# A nanobody against an archaeal DUF3368 domain-containing protein

Target sequence: METLIRRFENSENIDSKVLEEEIVFLAKNLEILRITGKISNDAFLDAGMIQGGLSIISNLLSQGLKTQDVKGQLKRLKDKSIVLGNSYPELDQLIESMR

Starting nanobody, numbered sequentially: QVQLQESGGGLVQAGGSLRLSCAASGTISSINYMGWYRQAPGKEREFVATIDRGGSTDYADSVKGRFTISRDNAKNTVYLQMNSLKPEDTAVYYCAVLVRGIRFKPYWGQGTQVTVSS

The two are predicted to dock like this:
């Protein structure tokens, strides 16, 4: 999760379409990891909160919010992804290995 | 298709309390994200609070310690308990819901007005 979010952390202009593509990747592979037993249901639900926040950011950008108006929300999601990594140390690598 | 029904807004004096509710109905076997956002006049919609299906919460710094989000998974309902209200909390409050599936499009409520008078 953290690696995905870091790709947008320093962007001056987040392209909502690029962000949406990353959200689709994340959603698809979290489901695969849960169904195949690679992550617990708790890990899936906790990751889903961060995915949900990203989907809201993408929707707001598509409605005309500027990147600077969502940077605070994005930083909050990055911080939560770090905490998630403390609880599920292998999750970020599992997701990124599916690229 | 998901329908959202918000309630509990109104006029309250500074220092007062309100409790907002948002009930989700329709095809909802798995709601992984429920949250509250607000939009003051002339401002952009901003994050207030979120809760996941497991009960983990997150809050904007401006409301931390004053607002409490909770959910009843059996009713697909999210609540926002707002205590120690300030005039700067005046806004339209929107419920947002994400349903798990192939499409991760958020559903928004129509909003409920909260007005805090000094």
């Amino acid at each position: 999760m953290e690696t995905l979010i870091r790709r947008f952390e320093n962007s001056e202009n987040i392209d909502s379409k690029v962000l949406e593509e990353e959200i689709v990747f994340l959603a698809k592979n979290l489901e695969i990891l849960r169904i195949t037993g690679k992550i617990s249901n708790d890990a899936f639900l906790d990751a889903g909160m961060i995915q949900g926040g990203l989907s809201i950011i993408s929707n707001l950008l598509s409605q005309g919010l500027k990147t600077q108006d969502v940077k605070g929300q994005l930083k909050r999601l990055k911080d939560k992804s770090i905490v998630l990594g403390n609880s599920y140390p292998e999750l970020d690598q599992l997701i990124e290995s599916m690229r | 298709q998901v329908q959202l029904q918000e309630s509990g807004g109104g006029l309250v004096q500074a220092g007062g309390s309100l409790r907002l509710s948002c009930a989700a109905s329709g095809t909802i076997s798995s709601i992984n994200y429920m949250g509250w956002y607000r939009q003051a006049p002339g401002k952009e919609r901003e994050f207030v609070a979120t809760i996941d299906r497991g009960g983990s919460t997150d809050y904007a710094d401006s409301v931390k310690g004053r607002f409490t989000i909770s959910r009843d998974n059996a009713k697909n309902t999210v609540y926002l308990q707002m205590n120690s209200l300030k005039p700067e909390d005046t806004a339209v409050y929107y419920c947002a819901v994400l349903v798990r599936g192939i499409r991760f499009k958020p559903y928004w409520g129509q909003g409920t007005q909260v007005t805090v008078s000094s």

All structures and effects on binding described here were computed, not measured.

## CDR1 and the target's Gln51 and Gly52

The first variant changed the binder's Tyr33 to Lys, and predicted binding was much weaker. The tyrosine had rested on target Gly52, whereas the variant could not be placed reliably on the target. Glycine leaves a helix surface exposed, which probably suited a flat ring better than a flexible, charged chain. The starting design remained the parent.

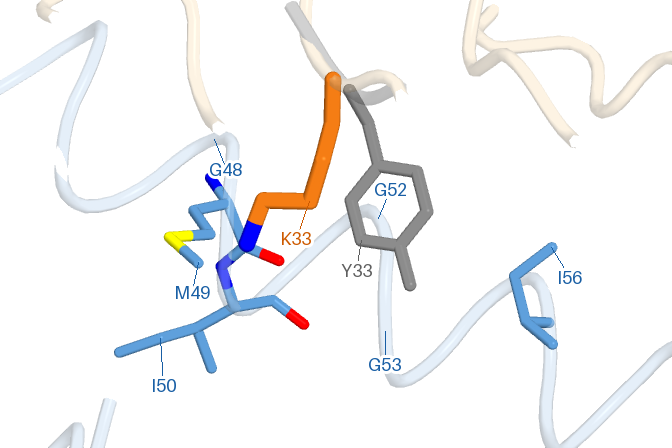
Tyr33 to Lys, overlaid on the parent's pose near target Met49, Gly52 and Ile56, with the old side chain gray, the new one orange and target residues blue. Here and below, any dashes link polar atoms that lie close in one sampled model; the text goes by what most predictions agree on, which may be fewer bonds.

Mutating the neighboring Asn32 to Tyr gave a large predicted gain. Asparagine had made no lasting contact, but tyrosine hydrogen-bonded to target Gln51, and the binder's Phe104 gained packing against target Ile23. The longer side chain probably helped by reaching a polar partner. This variant became the parent.

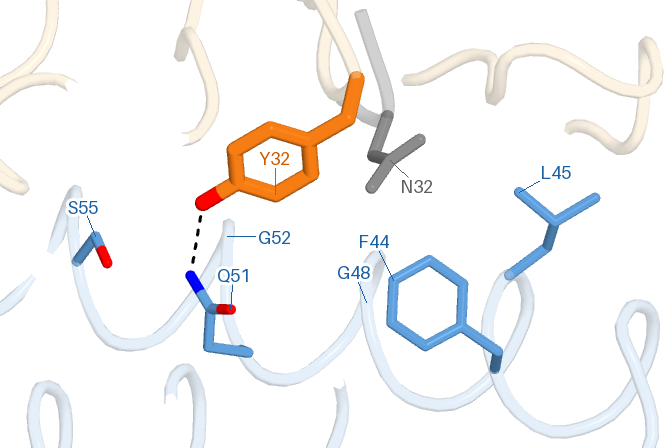
Asn32 to Tyr, near target Leu45, Gly48 and Gln51.

## CDR2 and CDR3 along the target's Asp46 to Ile56

Ala96 to Thr, at the base of CDR3, was predicted to be harmful. Both side chains only grazed target Ile56. Elsewhere, the backbone of binder Tyr59 gained a hydrogen bond to target Arg76, while binder Arg100 came near the like-charged target Arg34. That repulsion may have contributed, but the contacts gave no clear explanation.

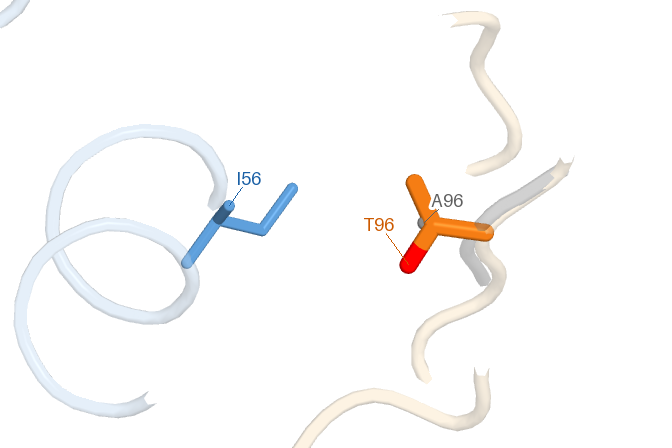
Ala96 to Thr, beside target Ile56.

In CDR2, Ser56 to Tyr was predicted to be tolerated. Serine had no steady partner, and the ring merely brushed target Asp46 and Met49, apparently too lightly to matter. The parent was kept.

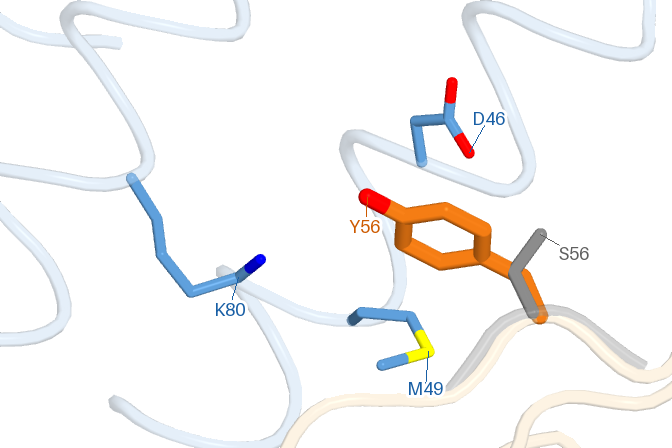
Ser56 to Tyr, near target Asp46, Met49 and Lys80.

The next variant combined Tyr32 to Asp, Asp52 to Ile and Leu98 to His, and predicted binding was stronger. Binder Asp52 had lain against target Met49, close to the negative charge of target Asp46. Isoleucine packed against both without that repulsion. His98 kept leucine's contacts with target Gly52 and Ser55 and added Gln51, while Asp32 gave up the hydrogen bond to Gln51 and only skimmed target Leu45.

Relief of the charge clash was a plausible cause, although no mutation was tested alone. All three were carried into the new parent.

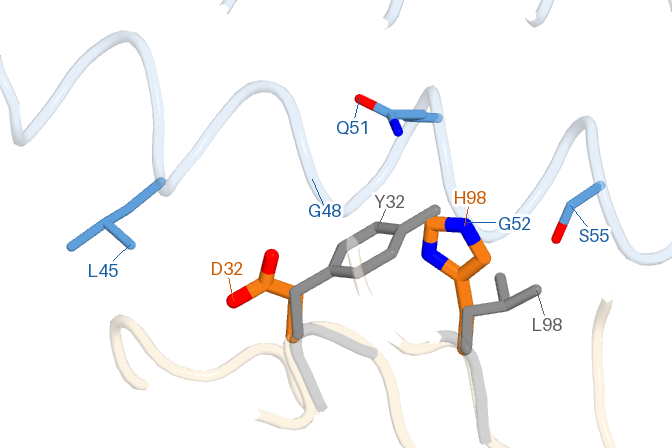
Leu98 to His and Tyr32 to Asp, near target Leu45, Gln51, Gly52 and Ser55.

## Around the target's Met49

Lengthening the binder's Asp58 to Glu caused a large predicted loss. Aspartate had packed against target Met49, Arg76 and Lys80, forming a salt bridge with the lysine. Glutamate kept the bridge but left Met49. Binder Thr50 also lost Met49, and binder Ile52 lost target Asp46. Since the charge was unchanged, the extra methylene probably disturbed the fit of CDR2.

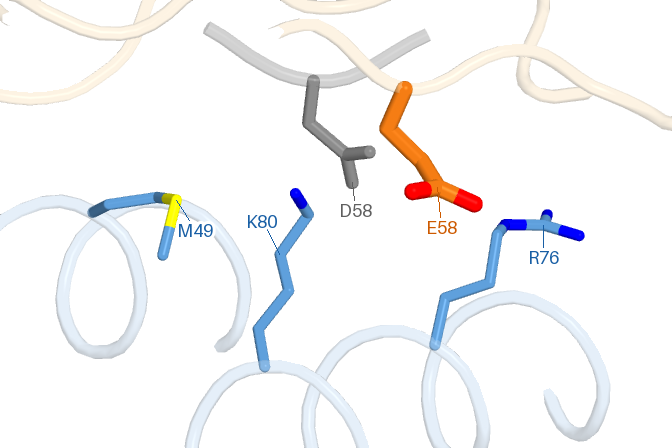
Asp58 to Glu, with target Met49, Arg76 and Lys80.

Tyr33 to Trp was computed to be unfavorable. In this parent, the tyrosine covered target Met49, Gly52 and Gly53. Tryptophan added a hydrogen bond to the Met49 backbone and reached target Ile56, but it left Gly53, and binder Trp108 came away from target Leu60. The larger ring may have kept the surfaces from seating as closely.

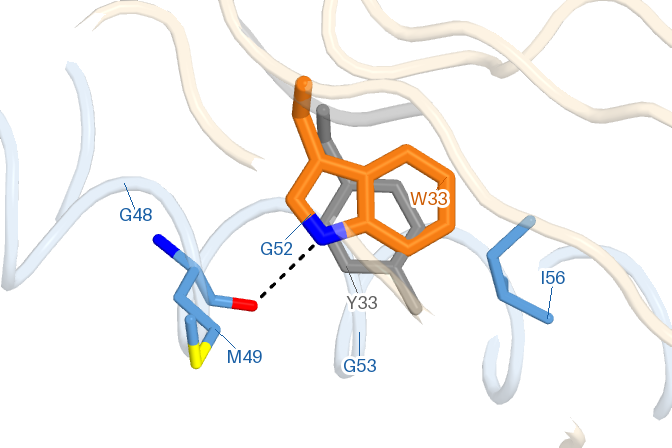
Tyr33 to Trp, near target Met49, Gly52, Gly53 and Ile56.

Together, Gly54 to Tyr, Asp58 to Tyr and Phe104 to Leu were predicted to be very damaging. No dependable binding pose emerged. In the parent, Gly54 had no steady contact, Asp58 paired with target Lys80, and Phe104 lay against target Ile23. Losing the acid was a reasonable suspect, but the three effects could not be separated.

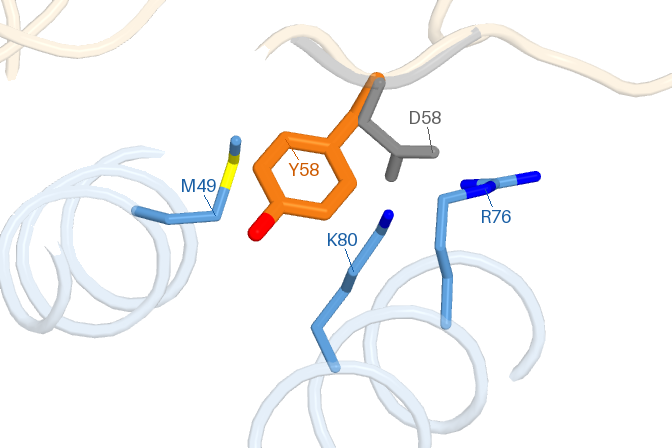
Asp58 to Tyr, overlaid on the parent's pose beside target Met49, Arg76 and Lys80.

## The CDR loops around the target's Gly52

His98 to Val was predicted to be advantageous. Histidine had contacted target Gln51, Gly52 and Ser55, whereas valine packed on Gly52 and the hydrophobic Ile56. Further along CDR3, Arg103 gained a salt bridge to target Glu20 and Phe104 settled against Gln51, although Arg100 lost a hydrogen bond to the backbone of target Phe44. A compact nonpolar side chain probably suited this patch and let the loop readjust. The variant became the parent.

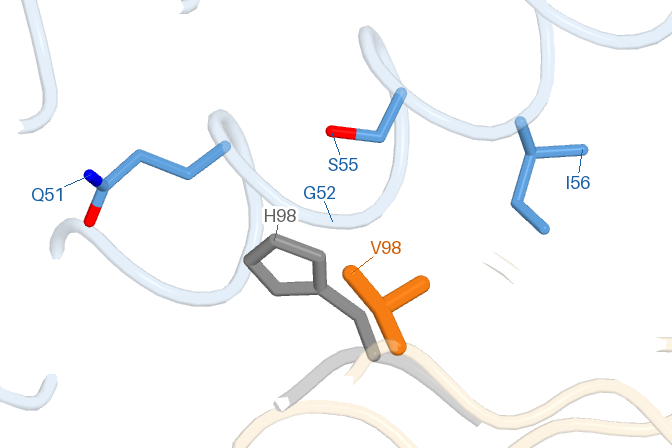
His98 to Val, with target Gln51, Gly52, Ser55 and Ile56.

With Tyr33 to Met, Arg53 to Lys and Asp58 to Pro, predicted binding was far weaker. The complex could no longer be modelled with confidence. Binder Arg53 had hardly contacted target Leu45, but Tyr33 had covered target Gly52 and Gly53, and Asp58 now bridged to both target Arg76 and Lys80. Removing the ring and the acid seemed the likelier cause, though neither was isolated here.

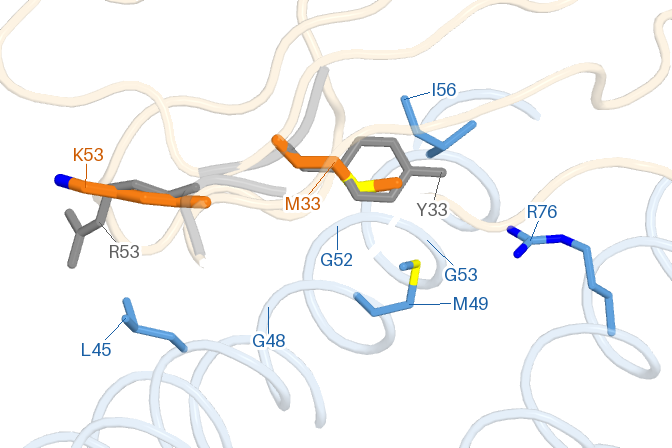
Tyr33 to Met and Arg53 to Lys, overlaid on the parent's pose near target Leu45, Met49, Gly52 and Gly53.

Asp32 to Asn was predicted to be harmless and was not adopted. Neither residue held a steady contact with the target, which probably explained why the charge made little difference.

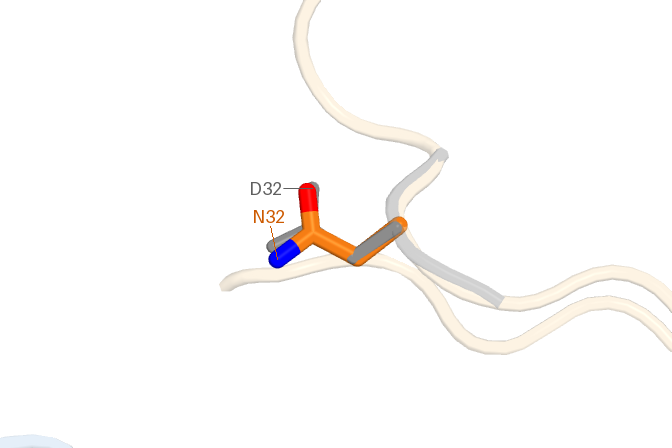
Asp32 to Asn, with no target residue close enough to be drawn.

## CDR3 and the target's Glu20 to Ala27

Combining Tyr33 to Gln, Arg103 to Lys and Phe104 to Tyr produced a predicted loss. Gln33 hydrogen-bonded to the backbone of target Gly48 but gave up the ring's packing on Met49, Gly52 and Gly53. Lys103 preserved the salt bridge to target Glu20, and Tyr104 stayed against target Ala27 and Gln51. In CDR2, both Ile52 and Ser56 lost their contacts with target Asp46. The missing ring at position 33 may have mattered most.

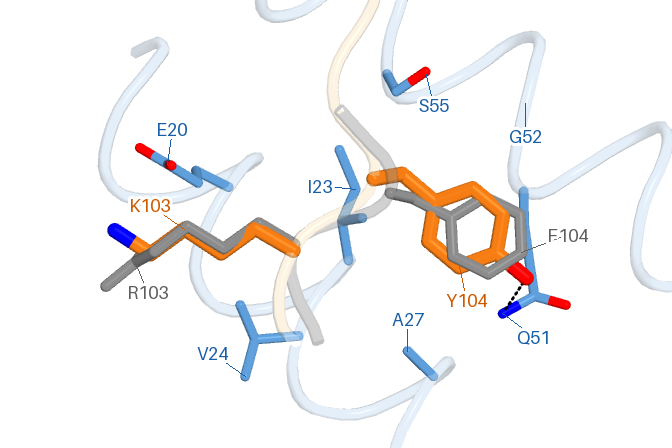
Phe104 to Tyr and Arg103 to Lys, near target Glu20, Val24, Ala27 and Gln51.

On its own, Phe104 to Tyr left predicted binding about the same. Tyrosine retained the packing on target Ala27 and Gln51 and the backbone hydrogen bond to target Ser55. Its added hydrogen bond to Gln51 brought no evident benefit, so the parent was kept. This suggested that the preceding loss arose from the mutations at 33 or 103, or from the combination.

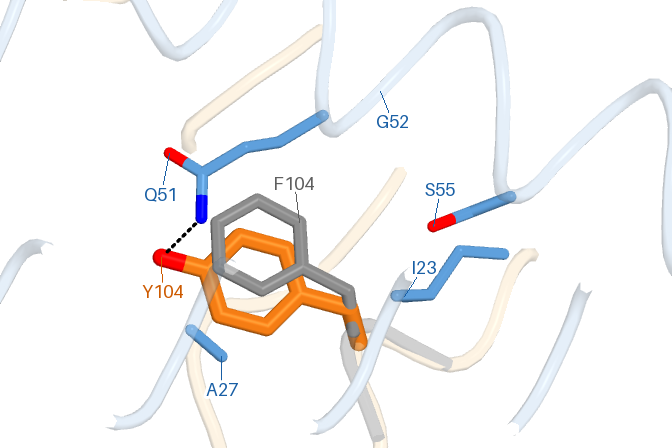
Phe104 to Tyr, with target Ala27, Gln51 and Ser55.

## The CDR2 and CDR3 sides of the interface

Thr57 to Leu was predicted to be tolerated but was not carried forward. Threonine had grazed target Met49, and leucine only brushed Met49 and Lys80, so the added hydrophobic surface apparently found little to pack against.

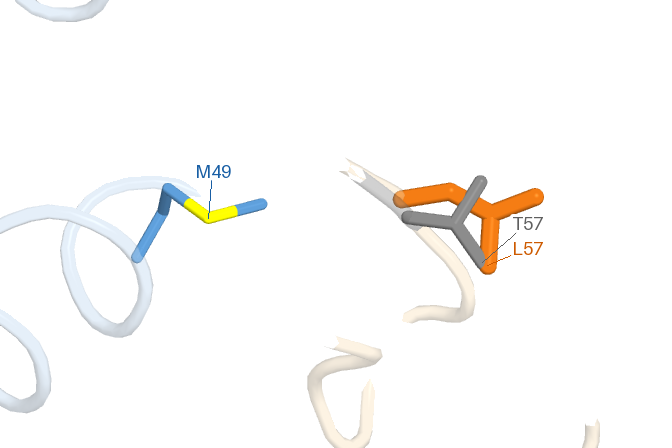
Thr57 to Leu, beside target Met49.

Arg53 to Phe, Asp58 to Glu and Arg100 to Lys together were computed to be strongly unfavorable. Phe53 lost the faint contact with target Leu45, and Lys100 only skimmed target Phe44, against which arginine had packed. Glu58 kept target Met49 and the bridge to Lys80 but lost the bridge to Arg76. Glutamate alone had already caused a large predicted loss in an earlier parent, so it may have been sufficient here.

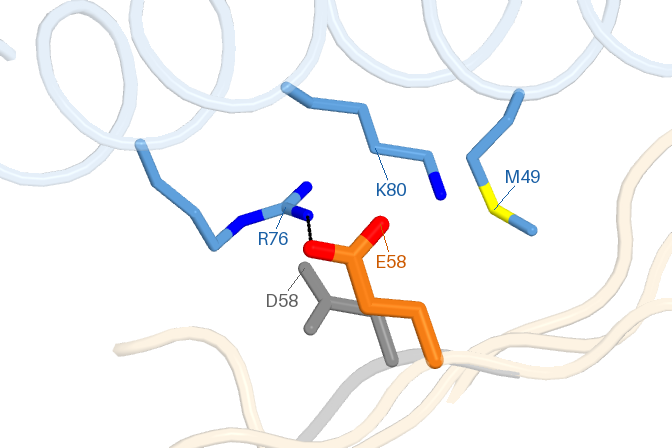
Asp58 to Glu, near target Met49, Arg76 and Lys80.

For Ile102 to Leu, predicted binding was essentially unchanged. Isoleucine had packed against target Val24, while leucine spread light contacts over Ile23, Val24, Ala27 and Lys28. Either aliphatic shape seemed acceptable, and the parent stayed.

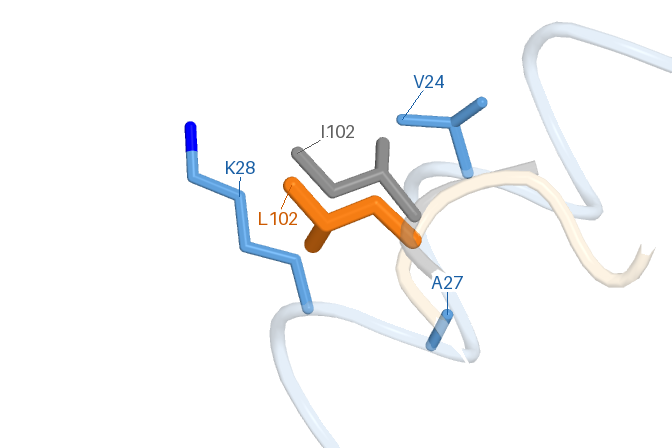
Ile102 to Leu, near target Val24, Ala27 and Lys28.

## The whole interface

The best design was the variant that introduced Val98. It differed from the start by Asn32 to Asp, Asp52 to Ile and Leu98 to Val. Its predicted binding was much stronger than the start's, and its interface was modelled with confidence.

Final sequence: QVQLQESGGGLVQAGGSLRLSCAASGTISSIDYMGWYRQAPGKEREFVATIIRGGSTDYADSVKGRFTISRDNAKNTVYLQMNSLKPEDTAVYYCAVVVRGIRFKPYWGQGTQVTVSS

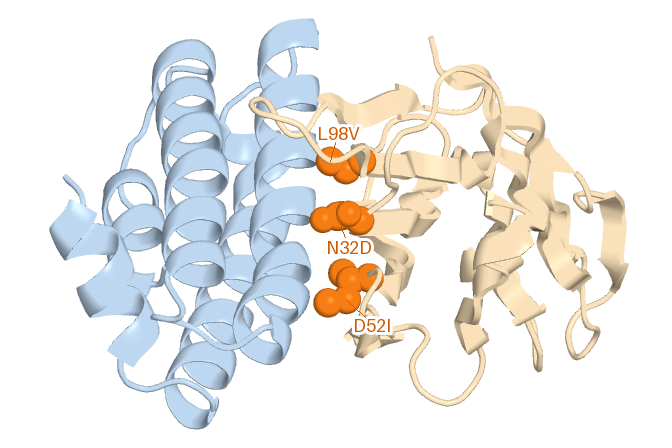
The final complex, with the target pale blue, the binder pale orange and the side chains that differ from the start as orange spheres.

The predictions favored a binder that closely covered the target helix carrying Met49, Gly52 and Ile56. That meant tyrosine at binder position 33, valine rather than histidine at 98, and probably a nonpolar residue at 52, beside target Asp46. They also favored the short acid Asp58 facing target Arg76 and Lys80.

In CDR3, Phe or Tyr suited position 104 and Ile or Leu suited 102, while Arg103 paired with target Glu20. Framework Tyr37, Phe47 and Trp108 added packing but were never varied. Tyrosine at 32 gave a large predicted gain early on, though the final design did without it, and the mutations tried at 56 and 57 mattered little.

The predictions argued against enlarging Ala96 to Thr, against lengthening Asp58 even with its charge preserved, and against replacing Tyr33 even when the substitute offered a new hydrogen bond.